# Reading a nanobody interface on YbeD

The target is YbeD, a proposed lipoate regulatory protein from Sandaracinus amylolyticus, or possibly one domain of it.

Target sequence: MIRAGARYDHLMSNARPTLTYPLEWEYRVIGADEADLRSAIVTVMGSRAHSVAEPRRSREGRWISLHVVLIVHTEQERDDLHRELVAHPAVRLVM

The site spans strands carrying Arg28, Ile30, His67 and Arg92 to Met95, helical Val86, and loops near the N-terminus and from Arg56 to Trp63.

Starting nanobody: QVQLVESGGGLVQAGDSLRLSCAASGRTSEILSMGWFRQAPGKERERVASIIVPFGETDYADSVKGRFTISRDNAKRTLYLQMNTLKPEDTAVYYCAAAPDSDWTYWGQGTQVTVSS

The predicted pose of the binder on its target:
Amino acid sequence: MIRAGARYDHLMSNARPTLTYPLEWEYRVIGADEADLRSAIVTVMGSRAHSVAEPRRSREGRWISLHVVLIVHTEQERDDLHRELVAHPAVRLVM
Amino acid sequence: QVQLVESGGGLVQAGDSLRLSCAASGRTSEILSMGWFRQAPGKERERVASIIVPFGETDYADSVKGRFTISRDNAKRTLYLQMNTLKPEDTAVYYCAAAPDSDWTYWGQGTQVTVSS
């Protein structure tokens, strides 16, 4: 299984290599409320198996970060999930 | 509403180090991420490094991992890029960027870095 992080940073040139799917991908999802973020992730992921790491809280507690890892089967699926996460009202930032 | 000003670019030799600075001013309290991007002639702009401000979590392009370090001085509201072991392929205009959400909304004017062989 190819980890997503290695894919993102492979290119030095004008051309990006085509990733081989399926592969493991990670989203870092930030928002103000943990329960709302978890609900957003469940909604966007649907029936897809995924894992969510222990939440991280900002120093003053204002922000929550959740790391979501799953196997994506195509570039379209990867991009669709990113777009759906970004669009969700509970989600402030996806990296 | 947010102004970003880069400095520290220049002409250096391969193997040299250079430190870029980005001073942020204005309504910066809403900024959640900051980053460095670069664009070489005839190429598309690419992300070099980024930081999620409240968490300090960083991410780097593979081409610069182990050589470049992004950091931020909270008191000065200044973003840095320490560039070590520079290569000719690092030659580009480097841009500071800031984002209140997933969109990179604010951009500096850029600073030229030229690495001669």

Numbering is sequential along each chain, without an antibody scheme. All structures and outcomes here are computed predictions, not assay results. Each design mutates the best nanobody so far, called the template.

## Design 1

Q: With asparagine in place of Asp101 and threonine in place of Asp103, is predicted binding at least as good as the template's?

A: Yes, better, and this becomes the template. In CDR3, residue 101 still only grazes target Arg92 and Leu93, while 103 makes no lasting contact. The pose shifts and binder Phe55 gains a backbone hydrogen bond to target Arg56, so the benefit may be indirect.

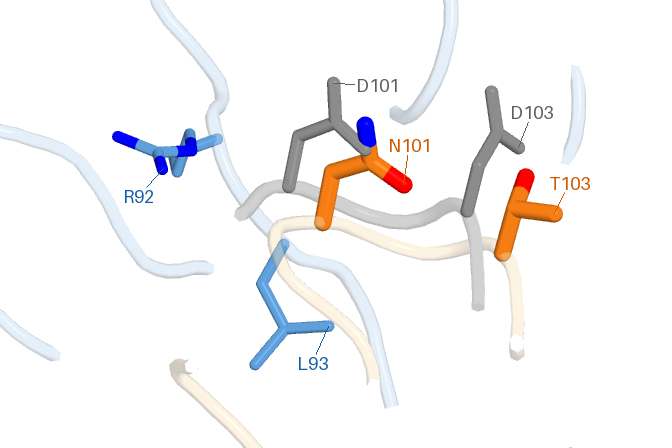
Asp101 to asparagine and Asp103 to threonine near target Arg92 and Leu93, with old side chains gray, new ones orange and target residues blue. Here and below, any dashes link polar atoms that lie close in one sampled model; some don't hold up in repeat predictions, and the text doesn't count them.

## Design 2

Q: Characterise the predicted effect of tyrosine in place of Leu32, asparagine in place of Ser50 and isoleucine in place of Pro54.

A: Strongly unfavourable, with no reliable pose. In the template, CDR1's Leu32 and CDR2's Pro54 both rest against target Trp63. Larger replacements may disrupt that fit.

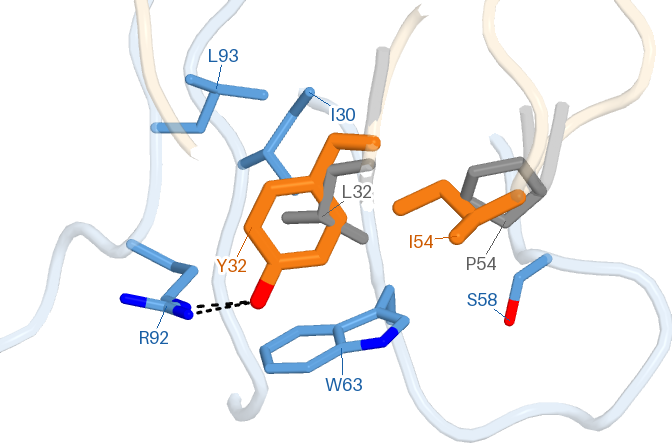
Leu32 to tyrosine and Pro54 to isoleucine near target Trp63 and Arg92.

## Design 3

Q: How do phenylalanine in place of Leu32, glutamate in place of Ser50 and histidine in place of Phe55 change predicted binding?

A: They erode it severely, leaving the placement uncertain. Phe55 had nestled against target Ile30 and the Arg56 to Ser65 stretch, which polar histidine may suit less well.

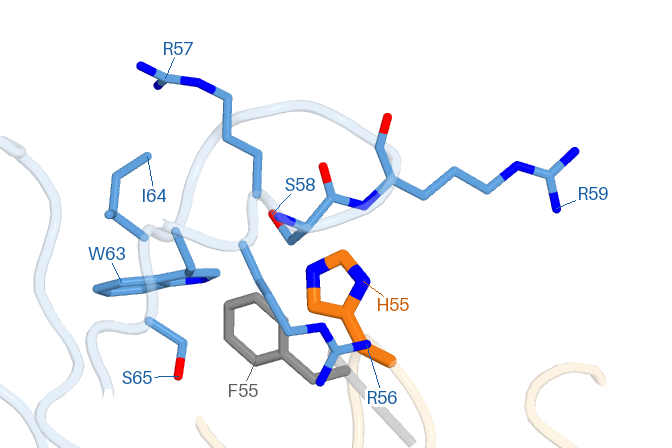
Phe55 to histidine, laid onto the template's pose, near target Arg56 and Trp63.

## Design 4

Q: Do aspartate in place of Glu30 and glycine in place of Asp59 meet the template's predicted standard?

A: They roughly match it, and the template stays. Asp30 keeps a backbone hydrogen bond to target Arg92 and adds a salt bridge to Arg62. Gly59 gives up contact with target Arg7, and binder Arg47 loses its bridge to target Asp9. Gains and losses may cancel.

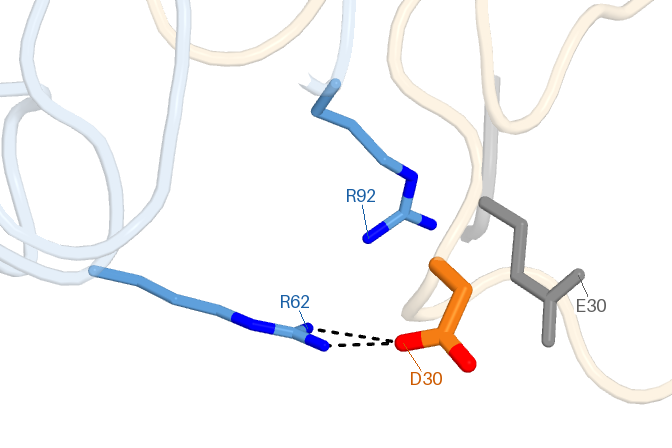
Glu30 to aspartate near target Arg62 and Arg92.

## Design 5

Q: What is the expected effect of aspartate in place of Asn101 and asparagine in place of Ser102?

A: About neutral, so neither is kept. Asp101 remains peripheral. Asn102 preserves serine's contacts with target Val86 and the Val94 backbone and also reaches Leu93 and the Arg92 backbone, without evident net benefit.

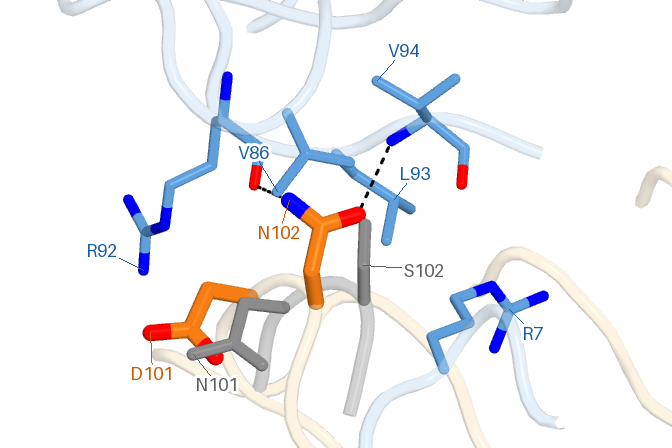
Ser102 to asparagine and Asn101 to aspartate near target Val86, Arg92 and Val94.

## Design 6

Q: What happens to modelled binding with phenylalanine in place of both Leu32 and Ser102, and tyrosine in place of Phe55?

A: It drops sharply, and no dependable pose emerges. All three enlarge contacting side chains, so crowding is plausible. Phenylalanine also lacks the hydroxyl with which Ser102 can bond to the target's Val94 backbone.

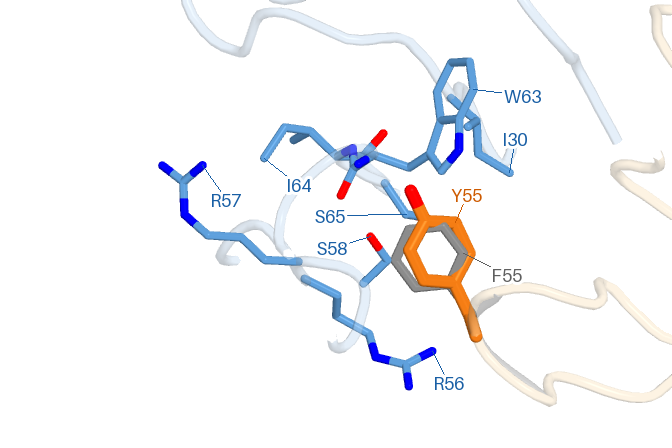
Phe55 to tyrosine, laid onto the template's pose, near target Ile30 and Trp63.

## Design 7

Q: Is tyrosine in place of both Ser50 and Ile52 predicted to equal the template?

A: No, it falls far short, with no convincing pose. Ile52 had lain against target Ile30 and Met95, and two neighbouring rings may overfill that space.

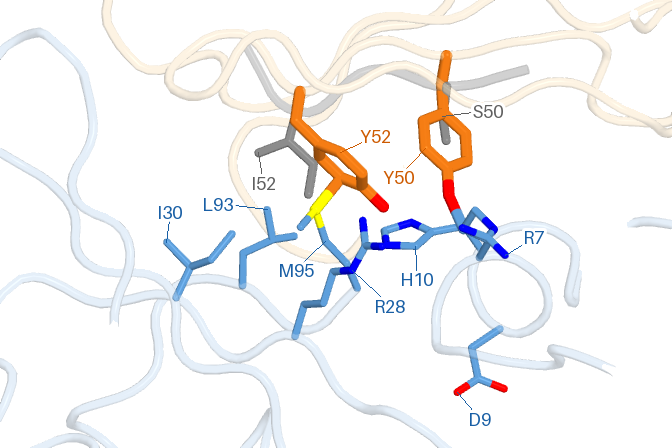
Ile52 and Ser50 to tyrosine near target Ile30 and Met95.

## Design 8

Q: Characterise the predicted effect of phenylalanine in place of Ser50, valine in place of Phe55 and asparagine in place of Trp104.

A: Favourable, giving a new template. Where serine hardly reached the target, Phe50 presses against Arg28 and Met95. Val55 loses target Ile30 and Trp63, among others, and Asn104 makes no stable contact. Phe50's added packing is the likeliest contributor, though it is not tested alone.

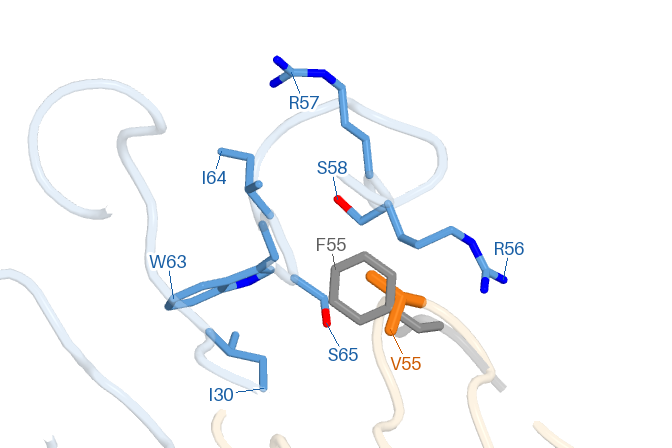
Phe55 to valine near target Arg57, Ser58 and Ser65.

## Design 9

Q: How do alanine in place of Ser33, phenylalanine in place of Val55 and tryptophan in place of Asn104 change predicted binding?

A: They boost it, and all three carry forward. Phe55 recovers its broad contacts, and Trp104 now meets target Met95, which residue 33 touches less than before. The restored rings probably bury more nonpolar surface.

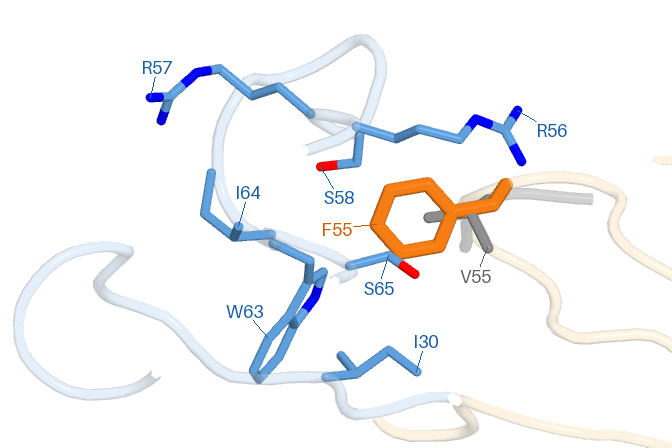
Valine 55 to phenylalanine near target Ile30, Arg56 and Trp63.

## Design 10

Q: Do glutamine in place of Glu57 and tryptophan in place of Asn101 reach the template's predicted level?

A: No, they fall far below it. Glu57 formed salt bridges with target Arg28 and Arg56 and a hydrogen bond with His67, whereas neutral glutamine holds only Arg28. Trp101 leans on target Arg92, apparently without compensating.

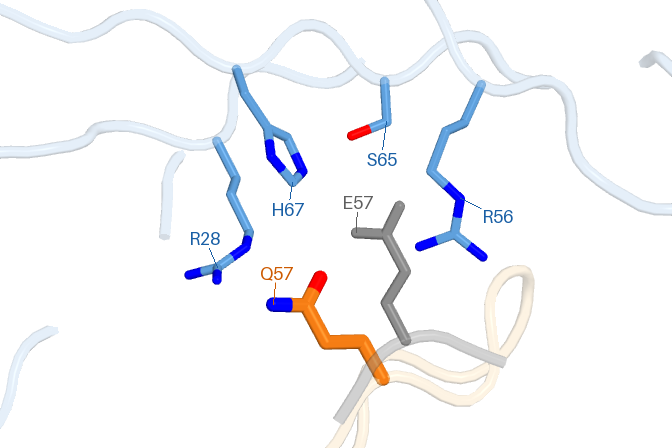
Glu57 to glutamine near target Arg28, Arg56 and His67.

## Design 11

Q: What is the computed effect of serine in place of both Ala33 and Phe50, and asparagine in place of Ser102?

A: Very unfavourable. Ser50 abandons target Ala6 and Met95, while Ser33 only brushes Leu93. Asn102 keeps its predecessor's contacts and appeared in a neutral design earlier, so the missing ring is the main suspect.

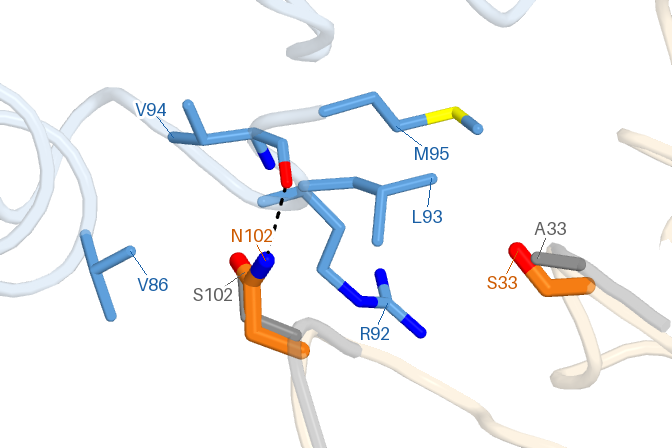
Ser102 to asparagine and Ala33 to serine near target Val86, Leu93 and Met95.

## Design 12

Q: How does predicted binding respond to glutamine in place of Glu57 and valine in place of Trp104?

A: It weakens greatly. Gln57 again forfeits both salt bridges, and the smaller Val104 does not reach target Met95. Either loss could matter.

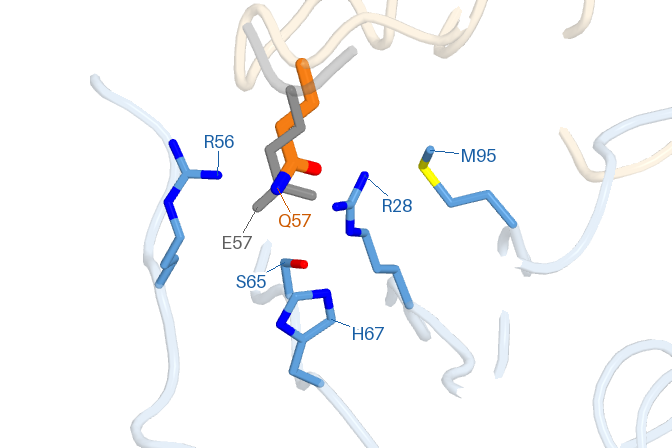
Glu57 to glutamine near target Arg28 and Arg56.

## Design 13

Q: Are leucine in place of Phe50, tryptophan in place of Ile52 and lysine in place of Phe55 predicted to clear the template's bar?

A: No, they miss widely, and no trustworthy pose results. Lysine would bring positive charge beside target Arg56 and Arg57, and tryptophan may be too bulky for Ile52's spot against target Ile30.

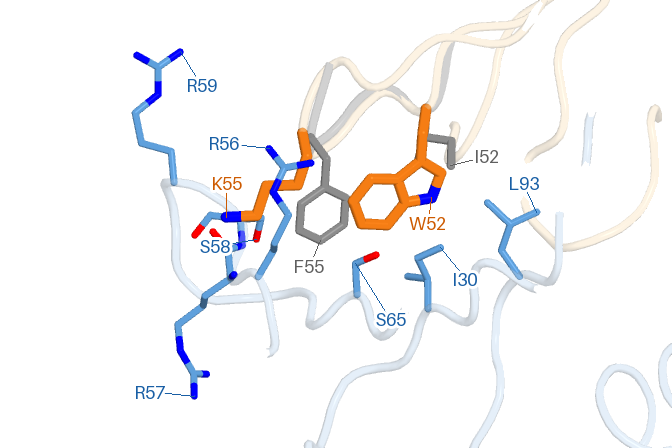
Phe55 to lysine and Ile52 to tryptophan, laid onto the template's pose, near target Ile30 and Arg56.

## Design 14

Q: Characterise the expected effect of tryptophan in place of Phe55 and tyrosine in place of Glu57.

A: Unfavourable. Trp55 keeps most contacts but loses target Ile30 and the backbone bond to Arg56. Tyr57 hydrogen-bonds to target Ser65, probably a poor trade for two salt bridges.

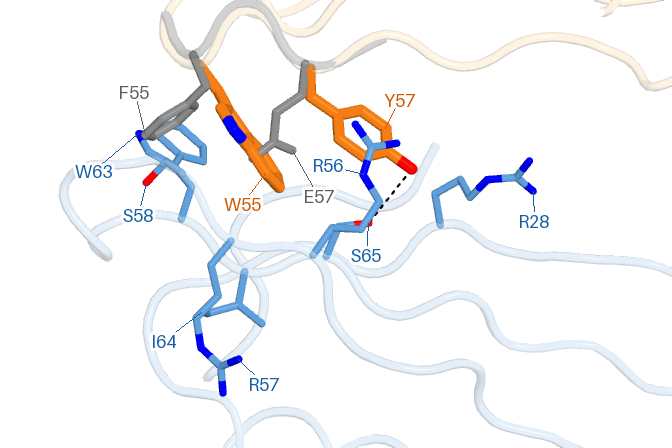
Phe55 to tryptophan and Glu57 to tyrosine near target Arg56 and Ser65, with the old binder laid onto the new pose.

## Design 15

Q: How do phenylalanine in place of Leu32, glycine in place of Asp59 and lysine in place of Ser102 alter modelled binding?

A: They erode it. Phe32 adds contact with target Ile30, so this ring can be accommodated. Lys102 trades the target's Val94 backbone for those of Val86, His88 and Val91. Gly59 loses a salt bridge to target Arg28, which may help explain the decline.

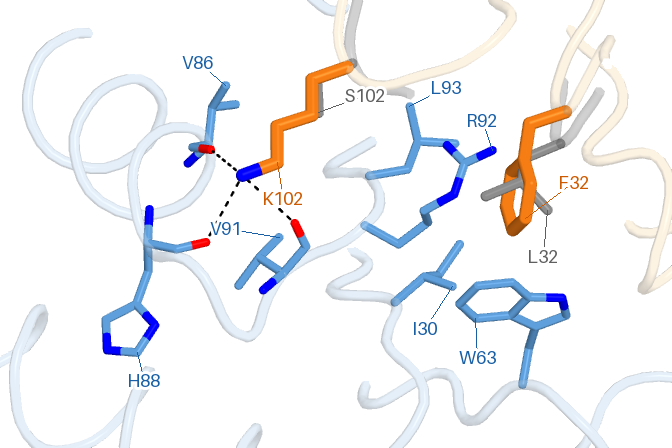
Ser102 to lysine and Leu32 to phenylalanine near target Ile30, Val86 and His88.

## Design 16

Q: Do asparagine in place of Ile52, serine in place of Thr58 and leucine in place of Trp104 keep pace with the template in prediction?

A: No, they trail far behind. Ser58 gains a backbone hydrogen bond with target Arg28, but Asn52 sets a polar amide against target Ile30 and Met95, and Leu104 misses Met95. Poorer hydrophobic packing is a likely cause.

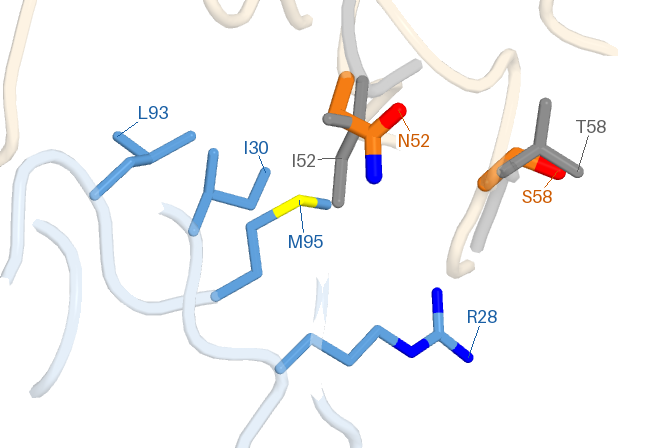
Ile52 to asparagine and Thr58 to serine near target Arg28, Ile30 and Met95.

## Design 17

Q: What is the predicted effect of serine in place of both Phe50 and Glu57, and aspartate in place of Gly56?

A: Unfavourable. Ser50 scarcely reaches target Met95, and Ser57 keeps just a hydrogen bond to target Arg56. Asp56, like glycine, makes no steady contact, so its charge appears not to replace Glu57's.

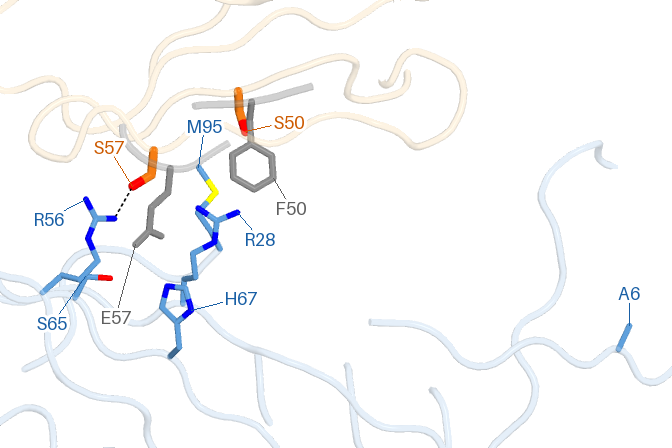
Glu57 and Phe50 to serine near target Arg28, Arg56 and Met95.

## Design 18

Q: How do aspartate in place of Glu57 and alanine in place of Ser102 change expected binding?

A: They reduce it greatly. The shorter Asp57 keeps both salt bridges but loses target His67. Ala102 gains a backbone bond to target Arg92 but loses Val86 and Val94. Reach at 57, the hydroxyl at 102, or both may matter.

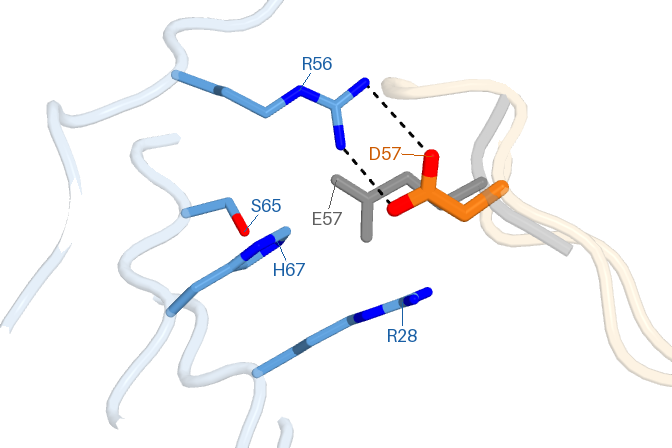
Glu57 to aspartate near target Arg28, Arg56 and His67.

## What the predictions favor

Design 9 is the best overall, predicted to bind far better than the start through a confidently modelled interface. Its net changes are Ala33, Phe50, Asn101 and Thr103.

Final nanobody: QVQLVESGGGLVQAGDSLRLSCAASGRTSEILAMGWFRQAPGKERERVAFIIVPFGETDYADSVKGRFTISRDNAKRTLYLQMNTLKPEDTAVYYCAAAPNSTWTYWGQGTQVTVSS

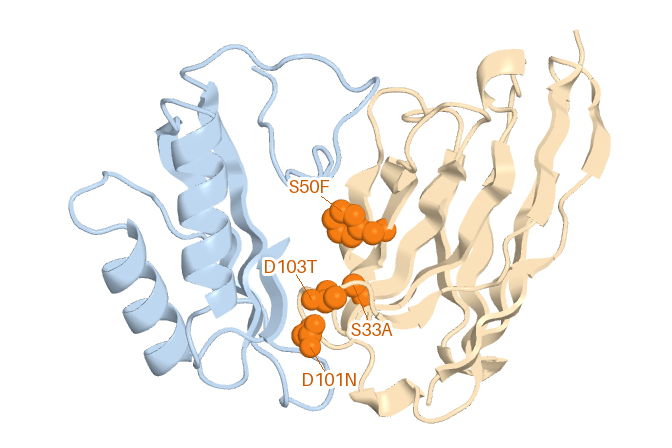
The final complex, with the target pale blue, the binder pale orange and side chains that differ from the start as orange spheres.

Because mutations come in groups, individual preferences are inferences. The predictions favor a hydrophobic centre: binder Phe50, Ile52 and Trp104 around target Met95, with binder Leu32, Pro54 and Phe55 against target Trp63. Valine at 55 is tolerated, but the best design has phenylalanine.

Around that centre, they favor binder Glu57 bridging target Arg28 and Arg56 while reaching His67, Asp59 beside target Arg28, and a small hydrogen-bond donor at 102 facing the target's Val94 backbone. They disfavor removing the charge at 57, returning 50 to serine, bulky or polar residues at 52, and histidine, tyrosine or lysine at 55.